# Swapping residues in a nanobody designed against Cas2

The target is the CRISPR-associated endoribonuclease Cas2 from Peptoniphilus.

Target sequence: MQKDFLIKAKEDIFYEEKHLILIIYDIVDNKRRNKFFKLLSGYMISVQKSCFESHLTESEFEKLAYRIPFYIDKEEDNVRCYKLSAHGKVYNFGSEKNDAIEDIVIF

Starting nanobody, numbered sequentially rather than by an antibody scheme: QVQLQESGGGLVQAGGSLRLSCVASGRTSGEYLTVWFRQAPGKERKFVAAILGSRLFYAESVKGRFTISRDNAKNTVHLQMNSLKPEDTAVYYCHSAHLSTLYSYWGKGTQVTVSS

Backbone model:
């Protein structure tokens, strides 16, 4: 009983679902690109040029995703977010550069 | 111009193994992210595994059973699937994206069916 209760409490703490998030981007203007890099650096780790990685909760990712459109030019920039855990979703911001596939969102 | 062709699917009994291949043609120079997704009938598409350079990523449900690898000489990404379970039954899709241009591509999928 007590051991089961502790295990359940520990599981509740660890059951806040985190998603592996990869973000790749092509931002044309240097000033916008530097600001965007700083935005992502507050949530994620740069793993190579124009590519960031982190494990984020759904809430953290939603906050970041809400901010992204304010940092890009929709006509010439592109940001793609891969949410790589349970659902395997791909999020695109800016101009389209994809084959047509379900679950792709263009902002 | 980039085209992706998956192969290696089929019918296999639970506990068995399959090796999927995703062959790319028409690639330009530079680095690509390659992701395997899968989709069972009536369900949402799910992440399986990804490879970016030397970095490997796995869904928790396949970690320890599946291995993603790349053969750069053949422009091929492989998914070695061991200890298959009926829950692994799905169409497996290869997705690839150029890191600099962000152009991305999807294969047509290959069916994997795991019988009990």
């Amino acid at each position: 009983m007590q051991k089961d209760f502790l295990i359940k409490a520990k599981e509740d703490i660890f059951y806040e679902e985190k998603h592996l998030i990869l973000i790749i981007y092509d931002i044309v203007d240097n000033k916008r690109r530097n600001k965007f890099f700083k935005l992502l650096s507050g949530y994620m780790i740069s793993v190579q040029k124009s590519c960031f990685e982190s494990h984020l909760t759904e809430s953290e990712f939603e906050k970041l995703a809400y901010r992204i459109p304010f940092y890009i030019d929709k006509e010439e920039d592109n940001v793609r977010c891969y949410k790589l855990s349970a659902h395997g979703k791909v999020y695109n911001f800016g101009s389209e550069k994809n084959d047509a596939i379900e679950d792709i969102v263009i902002f | 111009q980039v085209q992706l062709q998956e192969s290696g699917g089929g019918l296999v009994q639970a506990g068995g193994s399959l090796r999927l291949s995703c062959v790319a043609s028409g690639r330009t120079s530079g680095e690509y992210l390659t992701v395997w997704f899968r989709q069972a009938p009536g369900k949402e598409r799910k992440f399986v595994a990804a490879i970016l350079g030397s970095r490997l990523f796995y869904a928790e449900s396949v970690k320890g059973r599946f291995t993603i690898s790349r053969d750069n000489a053949k422009n091929t990404v492989h998914l070695q699937m061991n200890s298959l379970k009926p829950e692994d039954t799905a169409v497996y899709y290869c997705h690839s994206a150029h890191l600099s241009t962000l152009y991305s591509y999807w294969g047509k999928g290959t069916q994997v069916t795991v019988s009990s």

All structures here are computed models, and all binding outcomes are predictions rather than measurements.

## 1. S104D

Is the S104D mutant worth synthesizing for tighter binding?

Result: No, it is predicted to bind worse. The starting design remains the template, the best design so far.

Ser104 in CDR3 pairs its backbone with target Lys97 and Asp99. Aspartate gains a salt bridge to target Arg80, but the pose shifts, and that pairing disappears along with backbone hydrogen bonds involving binder Thr101 and Trp106. The new charge pair apparently cannot repay those losses.

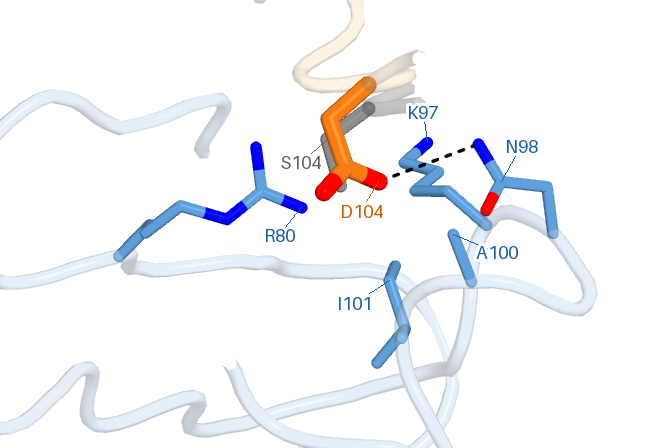
S104D, with the old side chain gray, the new one orange and target Arg80, Lys97 and Asn98 blue. Only one of the repeated predictions is pictured each time, with dashes for its possible hydrogen bonds; the text goes by what most predictions agree on, which may be fewer bonds.

## 2. G30S+L52F+L102S+S104G

A colleague thinks G30S+L52F+L102S+S104G binds more poorly than the template. Is that so?

Result: Yes, predicted binding is far poorer.

In the template, Gly30 has no steady contact, Leu52 rests against target Gln48, and Leu102 nestles among target Ile24 to Asp26 and Asn78 to Arg80. The mutant has no reliable pose. Shrinking Leu102 and loosening the backbone at 104 may unseat CDR3, though no single swap can be blamed.

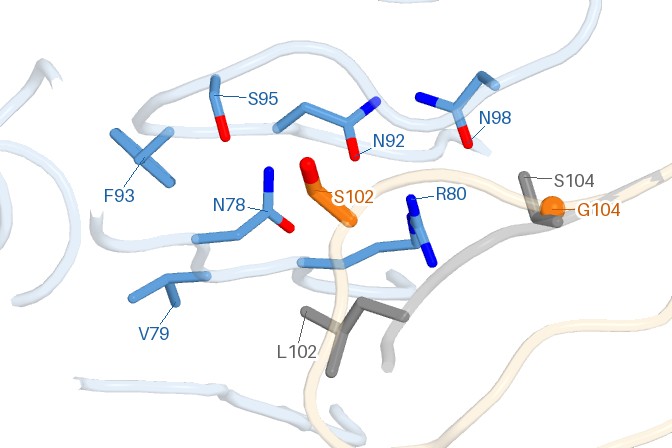
L102S+S104G overlaid on the template's pose, near target Asn78, Arg80 and Asn98.

## 3. A97L

Could you tell me whether A97L makes this a weaker binder?

Result: Yes, a much weaker one in the model.

Ala97 in CDR3 only grazes target Ile24, Arg80 and Tyr82. Leucine could reach further, yet no convincing complex emerges. Perhaps the loop, with its present sequence, cannot accommodate the bulk.

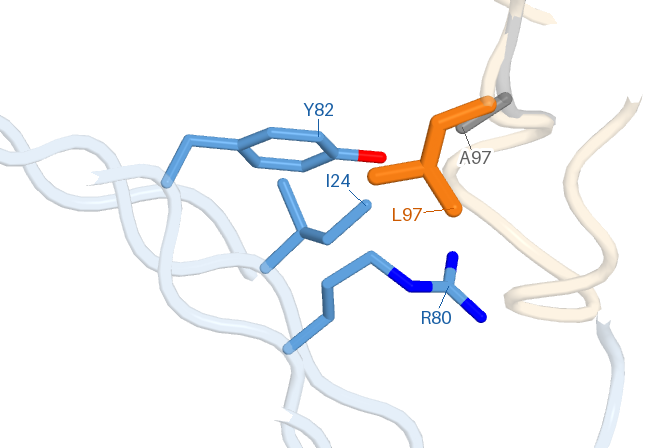
A97L overlaid on the template's pose, near target Ile24, Arg80 and Tyr82.

## 4. R55Q

Does R55Q reduce affinity for the target?

Result: Yes, predicted affinity falls sharply.

Arg55 in CDR2 forms a salt bridge with target Glu53. Glutamine is shorter and neutral, and the mutant cannot be placed with confidence, suggesting that arginine's charge or reach matters.

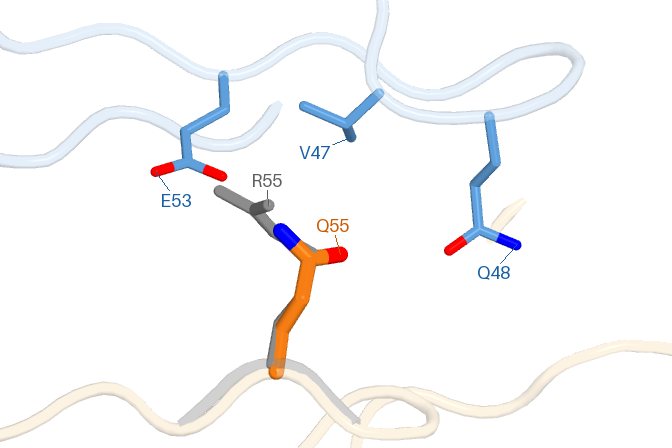
R55Q overlaid on the template's pose, near target Val47, Gln48 and Glu53.

## 5. A97M

If tighter binding is the goal, is A97M worth making?

Result: No, it is expected to bind far worse.

Methionine is more flexible than leucine, but it too trades alanine's light touch on target Ile24, Arg80 and Tyr82 for an uncertain pose. Enlarging this position alone seems not to suit the current CDR3.

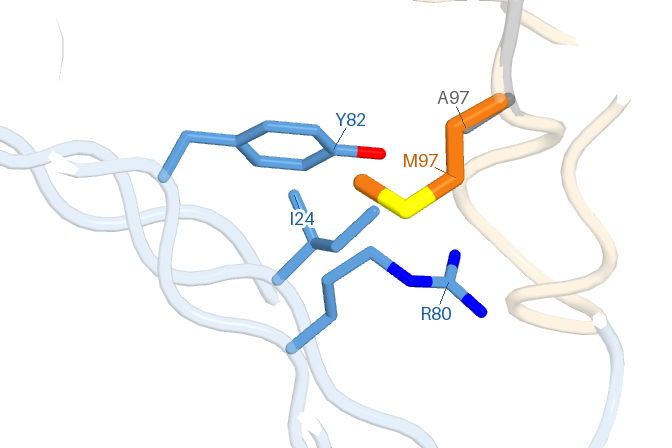
A97M overlaid on the template's pose, near target Ile24, Arg80 and Tyr82.

## 6. E31R+F57S+S100A+L102V

Would you agree with my colleague that E31R+F57S+S100A+L102V binds more poorly?

Result: Yes, computed binding is much poorer.

The swaps reverse the charge of binder Glu31, which hydrogen-bonds to target Gln48, and remove the Phe57 ring from target Leu20, Leu22 and Glu53. In CDR3, they trim Ser100, which skims target Asp26, and shorten the well-packed Leu102. No dependable pose remains, and the individual effects cannot be separated.

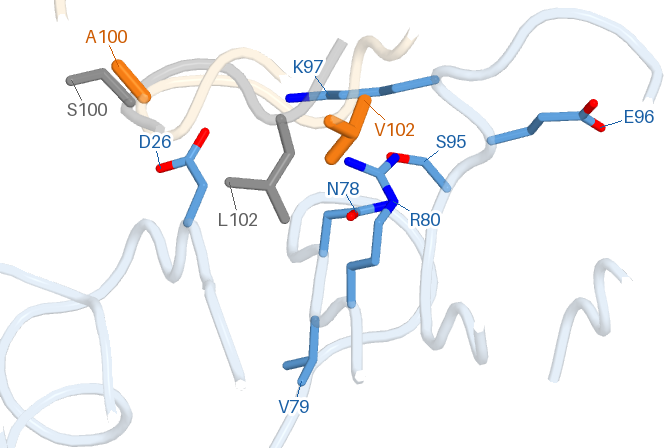
L102V+S100A overlaid on the template's pose, near target Asp26, Asn78 and Arg80.

## 7. E31W

I wonder, does E31W weaken the binder?

Result: Yes, greatly, according to the prediction.

Glu31 in CDR1 hydrogen-bonds to target Gln48. With tryptophan, the model finds no settled arrangement. A bulky ring is probably a poor substitute for a carboxylate at this polar contact.

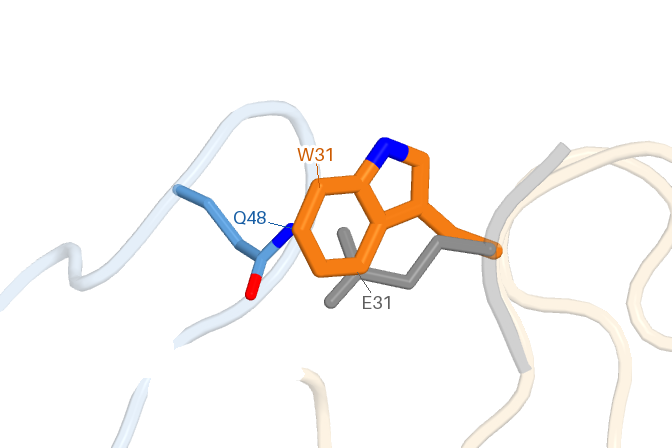
E31W overlaid on the template's pose, near target Gln48.

## 8. L99V

Does L99V lower the binder's affinity?

Result: No, predicted affinity rises, and this mutant becomes the template.

Leu99 in CDR3 packs against target Ile24. The smaller valine only brushes target Ile24, Tyr25, Gln48 and Lys49, so the contacts do not explain the gain. Its branching near the backbone might favor a useful loop shape.

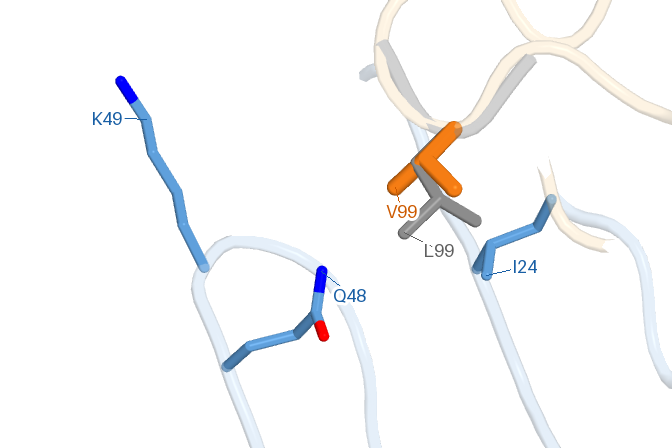
L99V beside target Ile24, Gln48 and Lys49.

## 9. S100R

Would synthesizing S100R be worthwhile for tighter binding?

Result: Probably not; predicted binding is about the same, so the template stays.

Ser100 in CDR3 lightly touches target Asp26. Arginine instead lies against target Lys49, bringing positive charges together. Added packing and repulsion may roughly cancel.

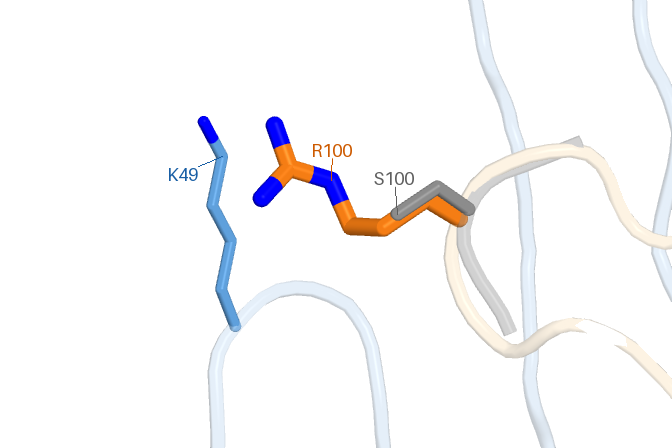
S100R beside target Lys49.

## 10. T101N

My colleague suspects T101N binds more poorly than the template. What do you think?

Result: No, modelled binding is comparable, and the swap is not kept.

Threonine and asparagine both make a backbone hydrogen bond with target Lys97, which may explain why CDR3 tolerates this neutral, polar exchange. Binder Arg45 loses its backbone bond to target Gly88 at little apparent cost.

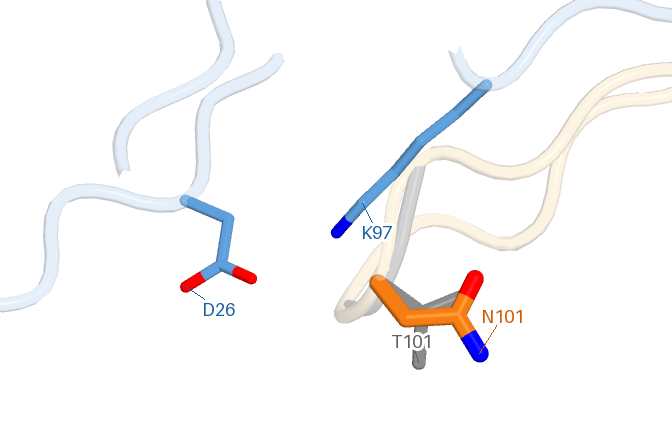
T101N beside target Asp26 and Lys97.

## 11. F57H

Might F57H make this a weaker binder?

Result: Yes, it is predicted to be far weaker.

Phe57 in CDR2 lies against target Leu20 and Glu53. Histidine leaves the binder without a trustworthy pose, perhaps because its smaller, more polar ring covers that leucine poorly.

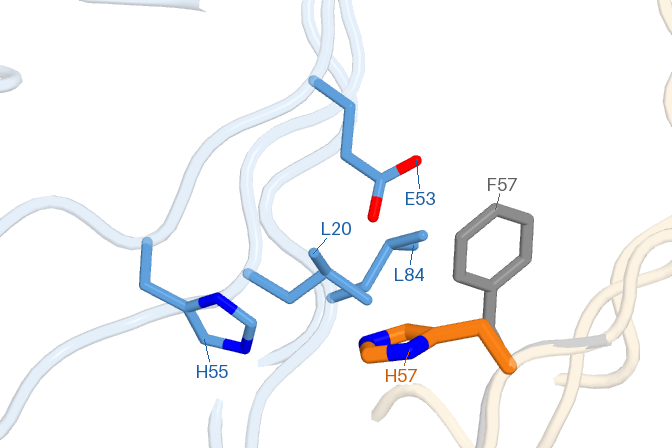
F57H overlaid on the template's pose, near target Leu20 and Glu53.

## 12. T101E

Does T101E cost the binder affinity?

Result: Yes, computed affinity drops steeply.

The backbone hydrogen bond with target Lys97 gives way to bonds with target Tyr43 and Arg67 in a different pose. Since asparagine is tolerated, glutamate's charge or length may be responsible, possibly through repulsion from target Asp26.

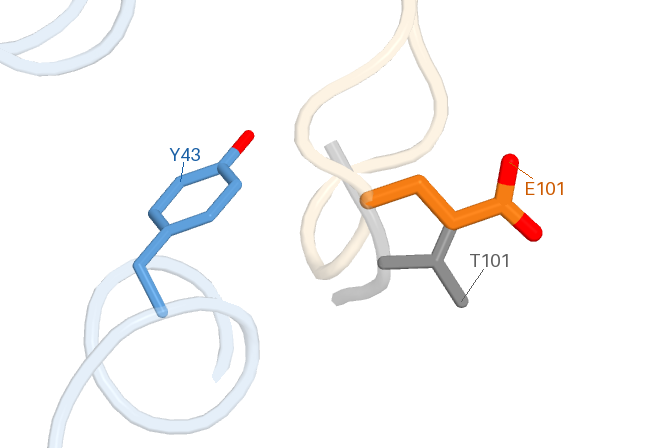
T101E near target Tyr43, with the template overlaid on the mutant's pose.

## 13. F57Y

Is F57Y worth making in pursuit of tighter binding?

Result: Yes, it is predicted to bind better and becomes the template.

Tyrosine keeps the ring against target Leu20 and Glu53, also packs against target Leu22, and adds a hydrogen bond to Glu53. It seems to suit this mixed surface by adding a polar group while preserving the hydrophobic ring.

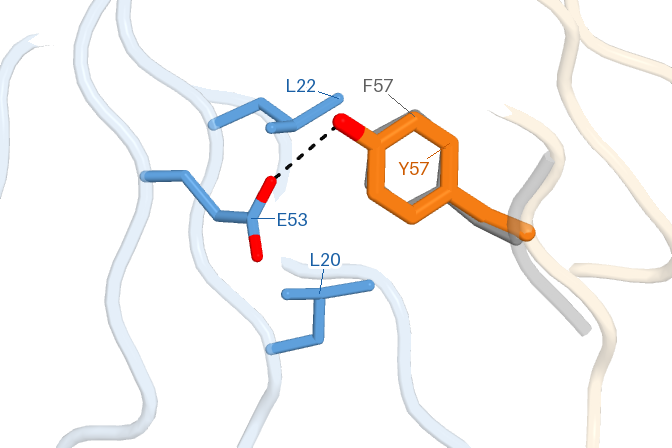
F57Y beside target Leu20, Leu22 and Glu53.

## 14. A97L+H98N+S100R+L102M

Is it true, as my colleague believes, that A97L+H98N+S100R+L102M binds more poorly?

Result: No, it is predicted to bind more strongly. All four CDR3 swaps enter the template.

Leu97 packs against target Ile24, Arg80 and Tyr82, which alanine only grazes. Asn98 gives up histidine's faint contact with target Ile24, and Arg100 skims target Asp26 and Lys49. Met102 retains much of leucine's packing and the backbone bond with target Arg80.

A97L alone fares badly in mutant 3, so context evidently matters. The accompanying swaps or the inherited Val99 may make room for it, but no one swap can take the credit.

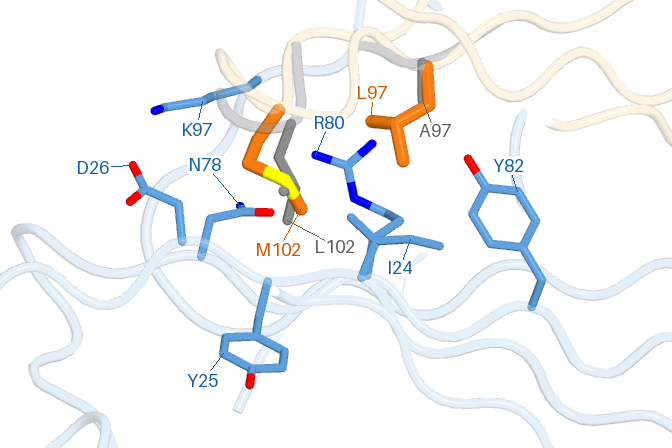
L102M+A97L beside target Ile24, Asp26, Arg80 and Tyr82.

## 15. L33R

Can you say whether L33R weakens binding?

Result: Yes, severely, in the model.

Leu33 in CDR1 sits against target Leu22 and Tyr82. Arginine yields no credible pose, probably because burying a charge on this hydrophobic patch is costly.

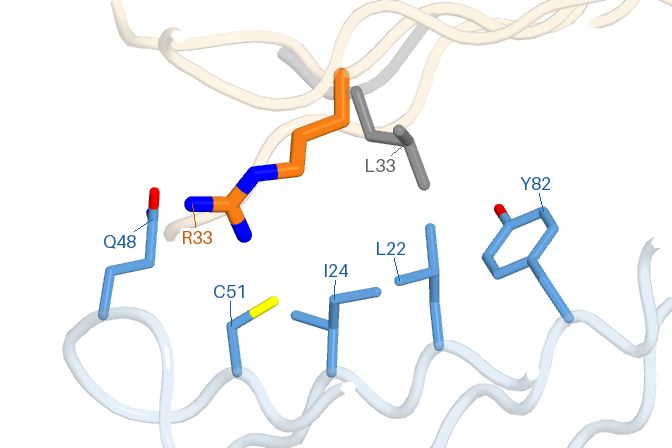
L33R overlaid on the template's pose, near target Leu22, Ile24 and Tyr82.

## 16. L33P

Does L33P reduce affinity?

Result: Yes, a large decrease is predicted.

Proline is uncharged, yet the binder's placement again becomes uncertain. It likely lacks leucine's reach toward target Leu22 and Tyr82, and may distort the CDR1 backbone.

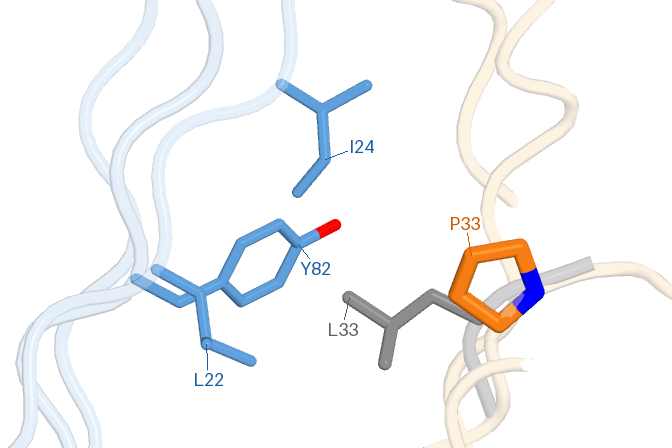
L33P overlaid on the template's pose, near target Leu22, Ile24 and Tyr82.

## 17. L52F+V99P+M102S+Y103L

Should I synthesize L52F+V99P+M102S+Y103L to get tighter binding?

Result: No, it is expected to bind far worse, and the template stands.

Every swap alters a packing residue: binder Leu52 meets target Gln48, Val99 and Met102 share target Ile24, and Tyr103 leans on target Lys97. No reliable complex is found. As in mutants 2 and 6, position 102 shrinks, but its effect is never isolated.

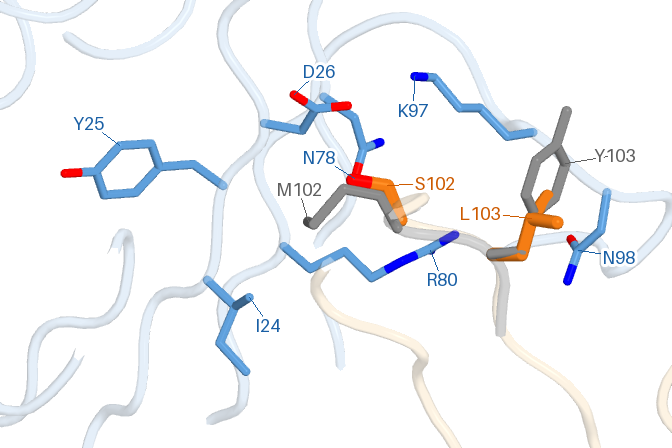
M102S+Y103L with target Ile24, Asn78, Arg80 and Lys97.

## What this target wants

The best design is mutant 14, carrying F57Y+A97L+H98N+L99V+S100R+L102M. It has a confidently modelled interface and is predicted to bind far better than the start.

Final sequence: QVQLQESGGGLVQAGGSLRLSCVASGRTSGEYLTVWFRQAPGKERKFVAAILGSRLYYAESVKGRFTISRDNAKNTVHLQMNSLKPEDTAVYYCHSLNVRTMYSYWGKGTQVTVSS

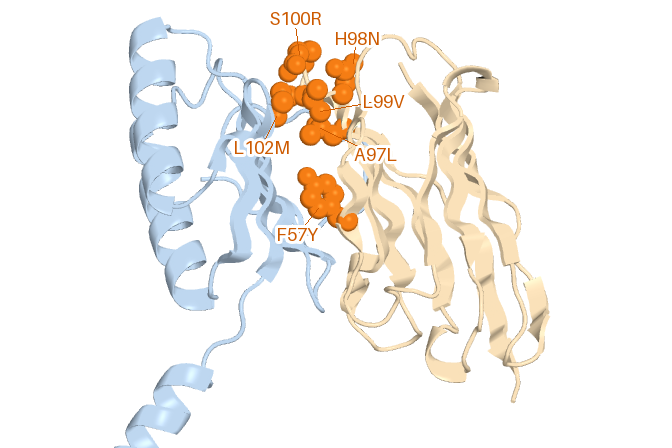
The final complex, with the target pale blue, the binder pale orange and side chains that differ from the start as orange spheres.

The predictions favor hydrophobic cover for the target's strands: binder Leu33 on target Leu22 and Tyr82, with Leu97, Val99 and Met102 around target Ile24. Valine is preferred to leucine at 99, leucine or methionine serves at 102, and leucine at 97 is favored only alongside other CDR3 changes.

At the polar contacts, they favor binder Glu31 bonding to target Gln48, and Tyr57 bonding to target Glu53 while covering target Leu20. Arginine beats glutamine at 55, although its final partner is target Val47 rather than Glu53. Binder Thr101, Ser104 and Trp106 hold the target loop at Lys97 and Asp99 through backbone hydrogen bonds, with small, neutral, polar residues preferred at 101 and 104.

The models argue against acidic residues at 101 or 104, arginine or proline at 33, histidine at 57, tryptophan at 31 and, less certainly, a small side chain at 102.